A tyrosine on a helix marks this binding site, along with neighbouring leucines, a few acidic residues and a strand that leads into a basic loop. The target is a NUDIX domain-containing protein from Oceanospirillum, and the binder is an antibody Fv.

Target sequence: MSRERIAALPVRKRKNRADEICLVTSRQHGYWMIPMGKKERKLSKADVARLEAYEEAGVLGTLSRRKCFAVNTCSGKKGKKRSVIIYPMKVRNILKRWPEKRERKRCWIPVKKLKKYLADKTLAKAISKQLI

Starting design: VH: QVQLVQSGAEVKKPGSSVKVSCKASGGSFSDSSISWVRQAPGQGLEYLGWIHIPSGYTKYNEKFKGRVTITADKSTSTAYMELSSLRSEDTAVYYCARDLGSDTLLITLPYWGQGTMVTVSS VL: DVVMTQSPLSLPVTLGQPASISCRSSQSVDLVNGTSMLYWFQQRPGQSPRRLIYKASNRDSGVPDRFSGSGSGTDFTLKISRVEAEDVGVYYCMQGILQPATFGQGTKLEIK

This is the structural model for those sequences.
Amino acid sequence: MSRERIAALPVRKRKNRADEICLVTSRQHGYWMIPMGKKERKLSKADVARLEAYEEAGVLGTLSRRKCFAVNTCSGKKGKKRSVIIYPMKVRNILKRWPEKRERKRCWIPVKKLKKYLADKTLAKAISKQLI
Amino acid sequence: QVQLVQSGAEVKKPGSSVKVSCKASGGSFSDSSISWVRQAPGQGLEYLGWIHIPSGYTKYNEKFKGRVTITADKSTSTAYMELSSLRSEDTAVYYCARDLGSDTLLITLPYWGQGTMVTVSS
Amino acid sequence: DVVMTQSPLSLPVTLGQPASISCRSSQSVDLVNGTSMLYWFQQRPGQSPRRLIYKASNRDSGVPDRFSGSGSGTDFTLKISRVEAEDVGVYYCMQGILQPATFGQGTKLEIK
């Protein structure tokens, strides 16, 4: 069983304001996360990230393969390790209706508030360091 | 100049399969997606599905799930649509259409092939 | 699936007169910034479809300015200000933002 996860980190520019990150709620427990999924044998990791951003968050944009980074973190209360490979995405389109809208909420937050919102605090710290 | 050239007309018996080709030229084939659309005589346009060329990801209209297979060959810049278990109601003109660029997950269909008539008769 | 509904399905028009075609989607096809991801196609007799209008209101290259598109959300309109003989054919609206892509039933424009 693979513990590798592939994520998109959607970033939008705001006029005269800090850049914002798109978060979505998990399906079962409703905690805030970035769009992510398992690797797929038939897809590149960048394509997985792009597809998850579309399906889960309703965002389309340009990925940066060269600025991708990995975070080792723990999943669940028993401390099972996972590796999350994160592709920063420059957001170009934000859909009003998207495939998983009925299952997930979406929000946009400034990077400095990631630790407040993102359930995985190790992930929040790593993202903040990479973007700041 | 983007151009899509499809294979020629086919006459098939019920229960058989047909595979229509769509050769693309112009622009980068690897930075595109190919959709397939059909039109029965006197009827409207019906979307069959598409392939995202870079990833090989496919999505099919549920109506045709299990009978349609869409593939691509990057080395020949050619996409294919195969429809199996043919019935007389599958008689139609089959079109390929192409989207270019970074928004290949969006289907907007600016470029179309000339169409391939597939006739299913006993 | 997003259902696209056109009206009328048959549109006889006198040469030189205006024509108007309505398209309604079962769900919004807008982006958050207000852009409508709605497309119009023309199919002349015996020919492949041709995209006329992209993003609800923008004409594709080579499309005469007598064609215009408007609308947002779920309600869209294609207008021809003065119908010419070459405009005979079937017109389709389409959305491709929520997969699978779906077309309207088509509107057959005829000269009466």
């Amino acid at each position: 069983m693979s513990r590798e996860r592939i994520a998109a980190l959607p970033v939008r520019k705001r006029k005269n304001r800090a850049d914002e990150i798109c978060l979505v709620t998990s399906r079962q427990h409703g905690y805030w996360m970035i769009p992510m999924g398992k690797k797929e044998r038939k897809l590149s990791k960048a394509d997985v990230a792009r597809l998850e951003a579309y399906e889960e968050a309703g965002v389309l944009g340009t990925l940066s393969r060269r600025k991708c980074f990995a975070v080792n973190t723990c999943s669940g209360k028993k401390g099972k390790k996972r590796s999350v490979i994160i592709y920063p995405m420059k957001v170009r389109n934000i859909l009003k209706r998207w495939p998983e809208k009925r299952e997930r909420k979406r929000c946009w937050i400034p990077v400095k508030k990631l630790k407040k919102y993102l359930a995985d605090k190790t992930l929040a710290k790593a993202i903040s360091k990479q973007l700041i | 100049q983007v151009q899509l050239v499809q294979s020629g007309a086919e006459v098939k018996k019920p229960g058989s399969s047909v595979k229509v080709s769509c050769k693309a030229s112009g622009g980068s084939f690897s930075d595109s997606s190919i959709s397939w659309v059909r039109q029965a005589p006197g009827q409207g346009l019906e979307y069959l599905g598409w392939i995202h060329i870079p990833s090989g990801y496919t999505k099919y209209n549920e109506k045709f799930k299990g009978r349609v297979t869409i593939t691509a060959d990057k080395s020949t810049s050619t996409a294919y649509m195969e429809l199996s278990s043919l019935r007389s109601e599958d008689t139609a003109v089959y079109y390929c259409a192409r989207d270019l660029g970074s928004d290949t997950l969006l289907i907007t269909l600016p470029y179309w092939g000339q169409g391939t008539m597939v006739t299913v008769s006993s | 699936d997003v259902v696209m509904t056109q009206s009328p399905l048959s549109l006889p028009v006198t040469l030189g007169q205006p024509a108007s075609i309505s398209c309604r989607s079962s769900q919004s096809v807008d982006l958050v910034n207000g852009t409508s991801m709605l497309y119009w196609f023309q199919q002349r007799p015996g020919q492949s479809p041709r995209r006329l209008i992209y993003k609800a209101s923008n004409r594709d290259s080579g499309v005469p300015d007598r064609f215009s598109g408007s609308g947002s959300g779920t309600d869209f309109t294609l207008k021809i200000s003065r119908v010419e003989a070459e405009d005979v054919g079937v017109y389709y609206c389409m959305q491709g933002i929520l997969q699978p892509a779906t077309f309207g039933q088509g509107t057959k424009l005829e000269i009466k």

All structures and outcomes here are computed, not measured. Binder residues carry H: or L: for the heavy or light chain, target residues have no prefix, and numbering is sequential along each chain. Each mutant is compared with the incumbent, the best design so far.

## H:H52Y

What does tyrosine do in place of histidine in CDR-H2?

Prediction: H:H52Y ranks higher and becomes the incumbent. The histidine only grazes D47, whereas the tyrosine rests against it. The longer side chain probably closes a gap to the target helix.

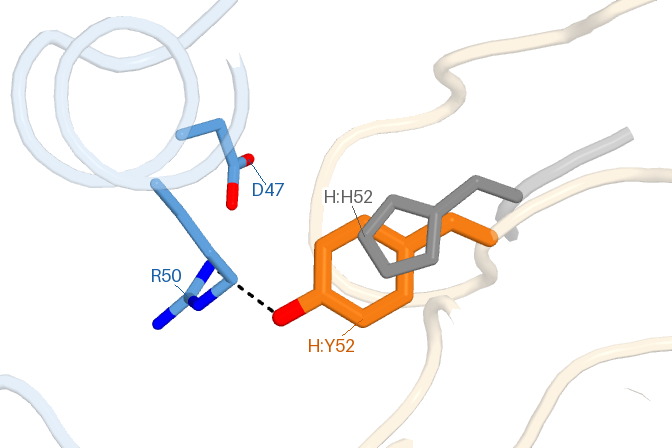
H:H52Y near D47 and R50, with the old side chain gray, the new one orange and target residues blue. The close-ups each come from a single predicted structure, whose polar contacts are dashed; a bond that most other predictions lack is treated as absent in the text.

## H:D103E

Does it matter if an acid in CDR-H3 grows by one carbon?

Prediction: H:D103E reduces predicted binding and is dropped. Aspartate lies against L60, while glutamate merely brushes G61, T62 and N93. The charge is the same, so length is the likely cause.

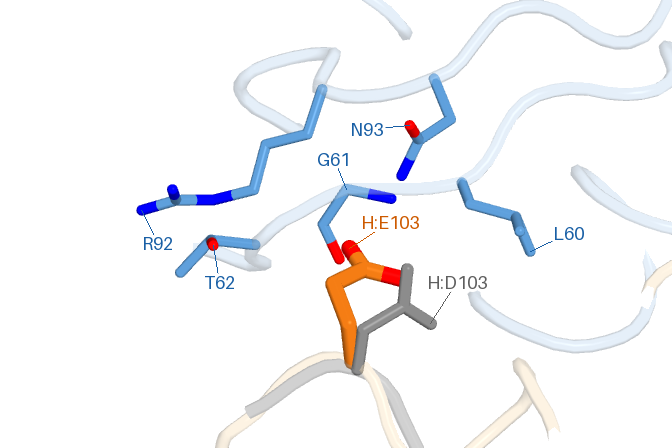
H:D103E with target L60, G61, T62, R92 and N93.

## H:S55R

How does arginine fare in place of a CDR-H2 serine?

Prediction: H:S55R ranks far lower. Serine sits against D47, and although arginine would complement that charge, the mutant cannot be placed reliably on the target. There may be too little room.

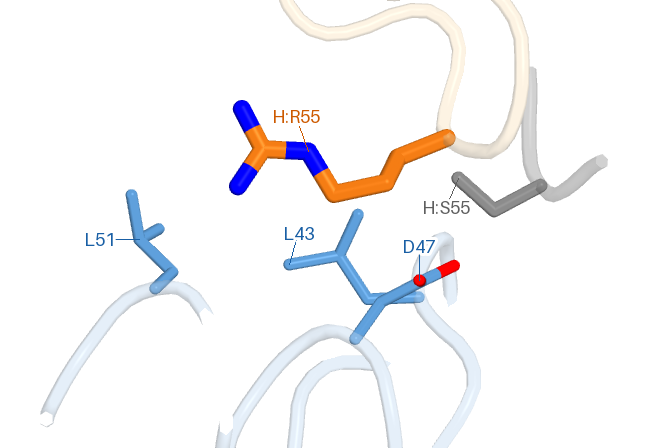
H:S55R with target L43, D47 and L51.

## L:Q27W

What follows when a CDR-L1 glutamine becomes tryptophan?

Prediction: L:Q27W leaves predicted binding essentially unchanged and is not kept. A glancing contact with R97 becomes real packing, but H:Y52 loses its packing against D47. The gain and loss may cancel.

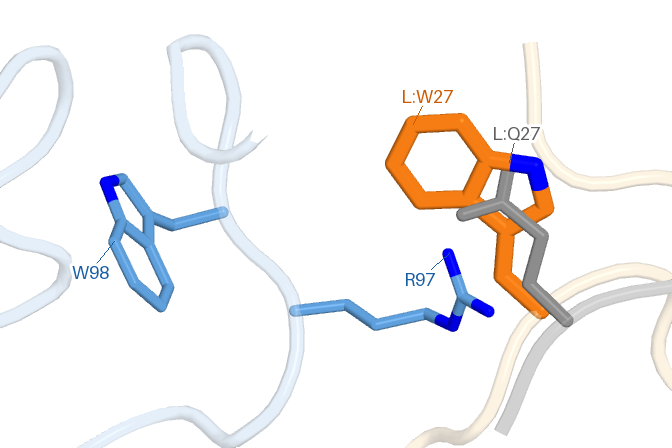
L:Q27W with target R97 and W98.

## L:V32E

What if a CDR-L1 valine becomes glutamate?

Prediction: L:V32E is predicted to be strongly deleterious. Valine lies against I94, and their backbones share a hydrogen bond. The mutant yields no trustworthy model of the complex, plausibly because a charge is costly beside this hydrophobic residue.

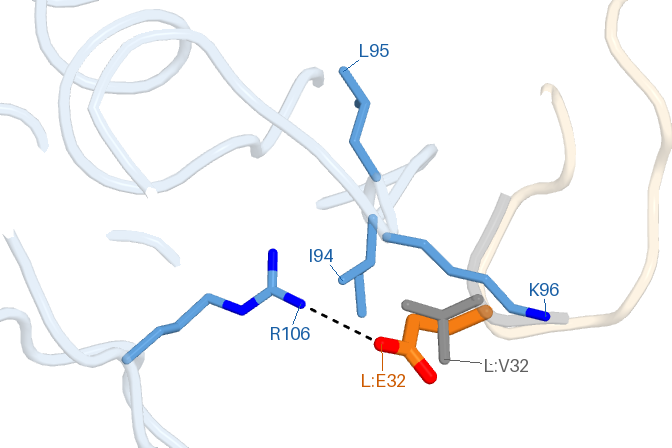
L:V32E with target I94, L95, K96 and R106.

## L:I97L

How does leucine compare with its isomer in CDR-L3?

Prediction: L:I97L ranks far below the incumbent. Isoleucine contacts L95 while its backbone hydrogen-bonds to Y54; with leucine, the binding mode is uncertain. Since the two are equal in size, branching appears to matter.

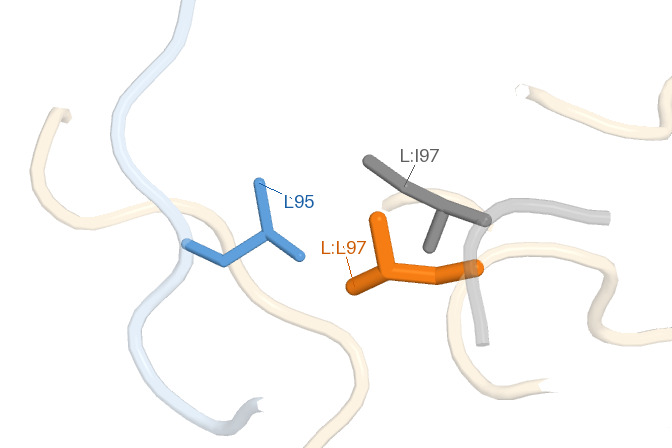
L:I97L with target L95.

## L:I97A

And alanine at the same position?

Prediction: L:I97A improves predicted binding and is carried forward. The backbone hydrogen bond to Y54 survives, while packing against L95 disappears. A lost contact does not explain a gain, but a smaller side chain may relieve crowding.

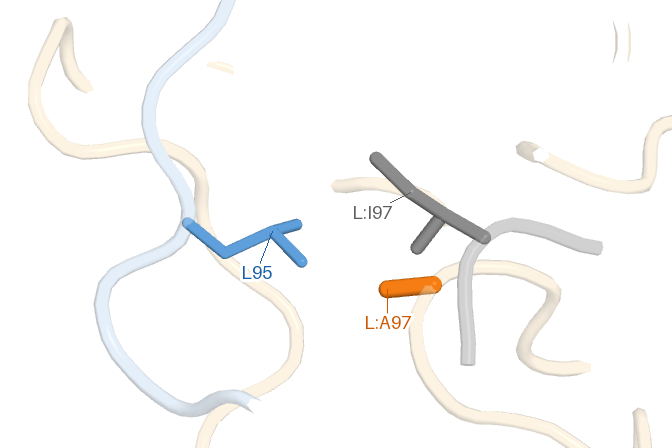
L:I97A with target L95.

## L:A97Y

What happens when that alanine becomes tyrosine?

Prediction: The predicted effect of L:A97Y is strongly negative. Alanine engages Y54 through its backbone, whereas the mutant has no dependable placement. The ring probably exceeds the available space.

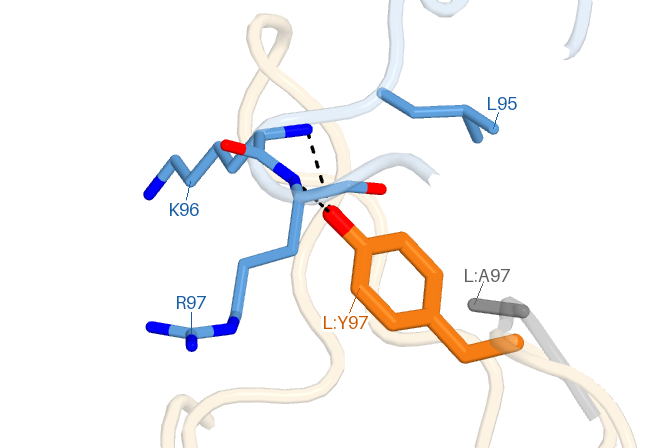
L:A97Y with target L95, K96 and R97.

## H:S55H

Does histidine suit position H:55?

Prediction: H:S55H greatly reduces predicted binding. In the incumbent, serine both nestles against D47 and hydrogen-bonds to it. Histidine, like arginine, leaves the complex poorly defined, again suggesting a tight spot.

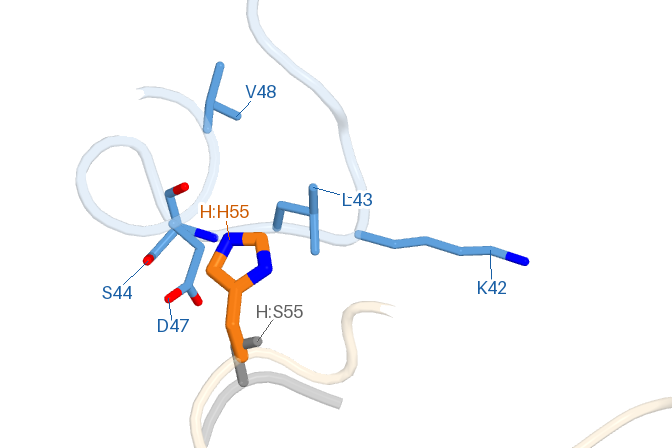
H:S55H, laid onto the earlier design's pose, with target K42, L43, S44, D47 and V48.

## H:Y57M

What comes of exchanging a CDR-H2 tyrosine for methionine?

Prediction: H:Y57M ranks far higher and is the new incumbent. Methionine keeps the tyrosine's contacts with L43 and L51 and also reaches D47. Its flexible, nonpolar chain may follow the helix surface better than a rigid ring.

Elsewhere, L:S28 comes to rest on R97, while packing is lost between H:S55 and D47, H:L105 and R50, and L:V32 and K96. The benefit may therefore not be purely local.

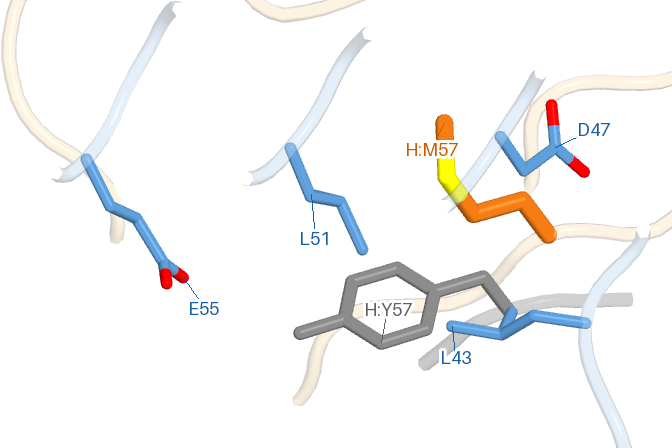
H:Y57M with target L43, D47, L51 and E55.

## H:S55D

How does aspartate do in place of serine at H:55?

Prediction: H:S55D is predicted to be highly deleterious. Serine's hydrogen bond to D47 gives way to a close approach of like charges. The aspartate forms salt bridges with R50 and R65, but these apparently cannot offset the repulsion and the lost bond.

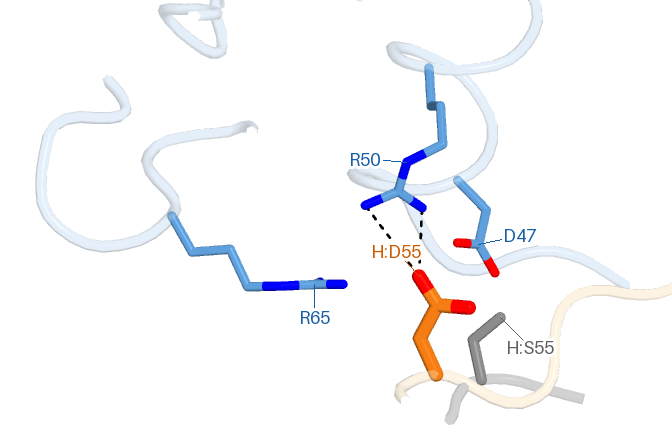
H:S55D with target D47, R50 and R65.

## L:L31D

What does aspartate do in place of a CDR-L1 leucine?

Prediction: L:L31D sharply reduces predicted binding. Leucine lies across N93, I94 and L95, while aspartate offers only a hydrogen bond to N93. The H:K59 salt bridge with E55 also goes, as do the contacts of H:D103 and H:L106 with N93. Nonpolar packing here seems to support the wider interface.

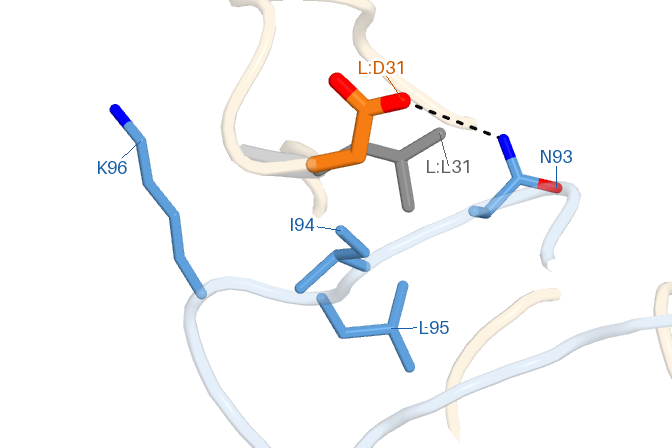
L:L31D with target N93, I94, L95 and K96.

## L:V29L

Does changing valine to leucine in CDR-L1 make a difference?

Prediction: L:V29L ranks much lower. Neither residue touches the target consistently, so direct contacts do not explain the result. Packing shifts elsewhere: H:L105 gains R50, L:D30 gains K96, L:L98 trades P99 for R97, H:L106 loses N93 and L:S28 loses R97. The valine may help set the shape of its loop.

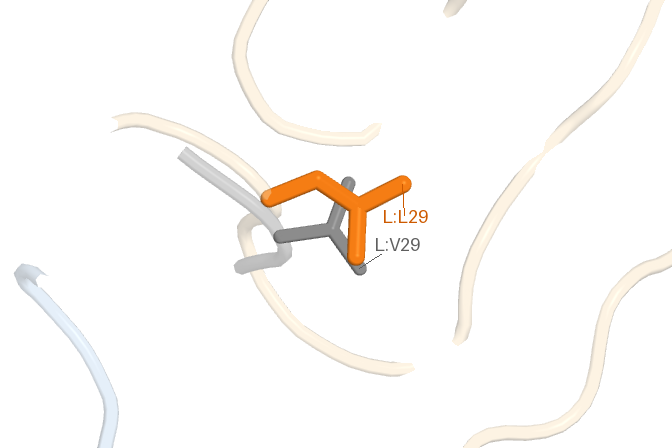
L:V29L, with no target residue close enough to be drawn.

## H:L106E

What if a CDR-H3 leucine becomes glutamate?

Prediction: H:L106E has a large negative predicted effect. Packing against L60 and N93 is replaced by a hydrogen bond to N93. In addition, H:K59 loses its salt bridge with E55, and L:L31 comes away from I94.

New packing of H:Y52 on R50, H:D103 on R92 and L:D30 on K96 does not compensate. The surface around L60 probably needs a nonpolar partner at this position.

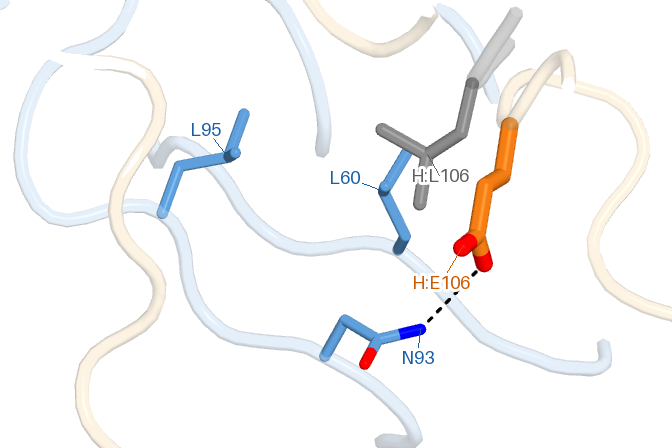
H:L106E with target L60, N93 and L95.

## L:A97W

How does tryptophan compare with alanine at L:97?

Prediction: Predicted binding is greatly reduced by L:A97W. Alanine makes its backbone hydrogen bond to Y54, but no convincing bound arrangement emerges with tryptophan. This fits a cramped site that accepts isoleucine's shape yet prefers alanine.

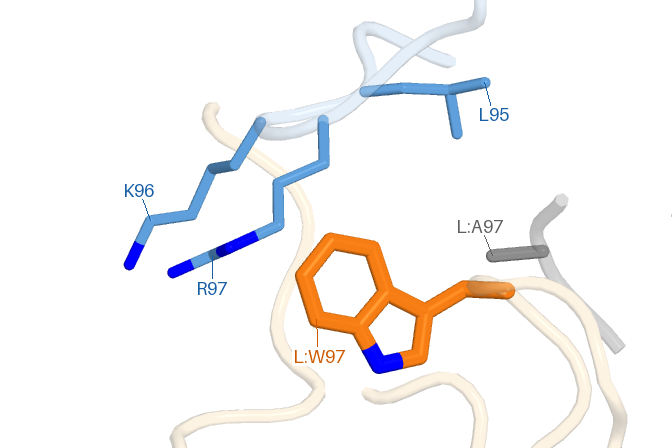
L:A97W with target L95, K96 and R97.

## L:D30Y

What happens when a CDR-L1 aspartate becomes tyrosine?

Prediction: L:D30Y ranks far lower. The backbone hydrogen bond with K96 persists and the ring adds packing on that lysine, while H:L106 loses contact with N93. These changes hardly explain so large a drop, though removing a negative charge near K96 and R97 may contribute.

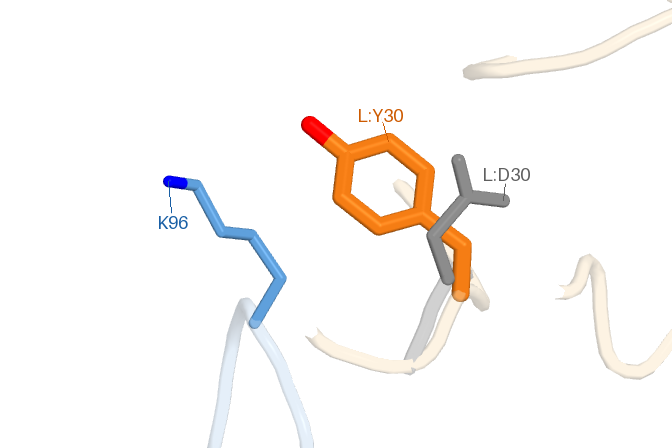
L:D30Y with target K96.

## What the target wants

The best design carries H:H52Y/H:Y57M/L:I97A. It ranks far higher than the start, and its interface is predicted with confidence.

Final design: VH: QVQLVQSGAEVKKPGSSVKVSCKASGGSFSDSSISWVRQAPGQGLEYLGWIYIPSGMTKYNEKFKGRVTITADKSTSTAYMELSSLRSEDTAVYYCARDLGSDTLLITLPYWGQGTMVTVSS VL: DVVMTQSPLSLPVTLGQPASISCRSSQSVDLVNGTSMLYWFQQRPGQSPRRLIYKASNRDSGVPDRFSGSGSGTDFTLKISRVEAEDVGVYYCMQGALQPATFGQGTKLEIK

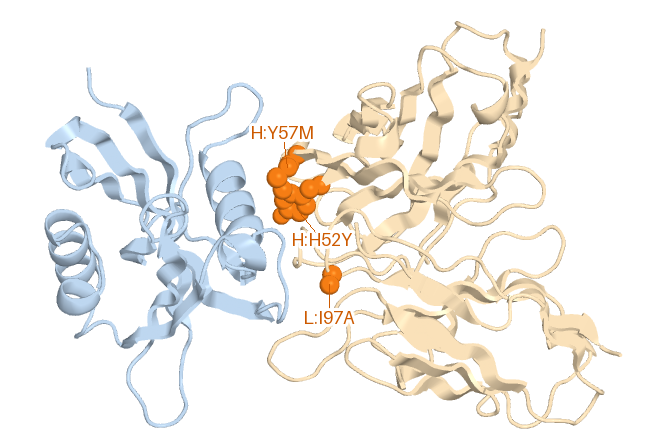
The final complex, with the target pale blue, the binder pale orange and the side chains that differ from the start as orange spheres.

Along the helix from D47 to E55, the predictions favor flexible, nonpolar methionine at H:57 and small, hydrogen-bonding serine at H:55, with H:K59 pairing with E55. Tyrosine is preferred to histidine at H:52, although its packing on D47 is not among the final contacts.

Around Y54 and L60, the modelled interface rests on the leucines H:L105 and H:L106 and on backbone hydrogen bonds to Y54 from L:A97 and L:Q99. Alanine is the best of the residues tried at L:97. At H:103, which meets R92 and N93, aspartate is favored over glutamate.

From N93 to P99, the predictions favor hydrophobic L:L31 and L:V32, with the backbones of L:D30 and L:V32 bonded to the target's. L:S28 and L:L98 add packing, and both L:V29 and L:D30 are best retained.

The predictions disfavor bulk or negative charge at H:55, leucine or large rings at L:97, and acids at L:31, L:32 or H:106. At this site, a new hydrogen bond or salt bridge does not make up for displacing a side chain that already fits.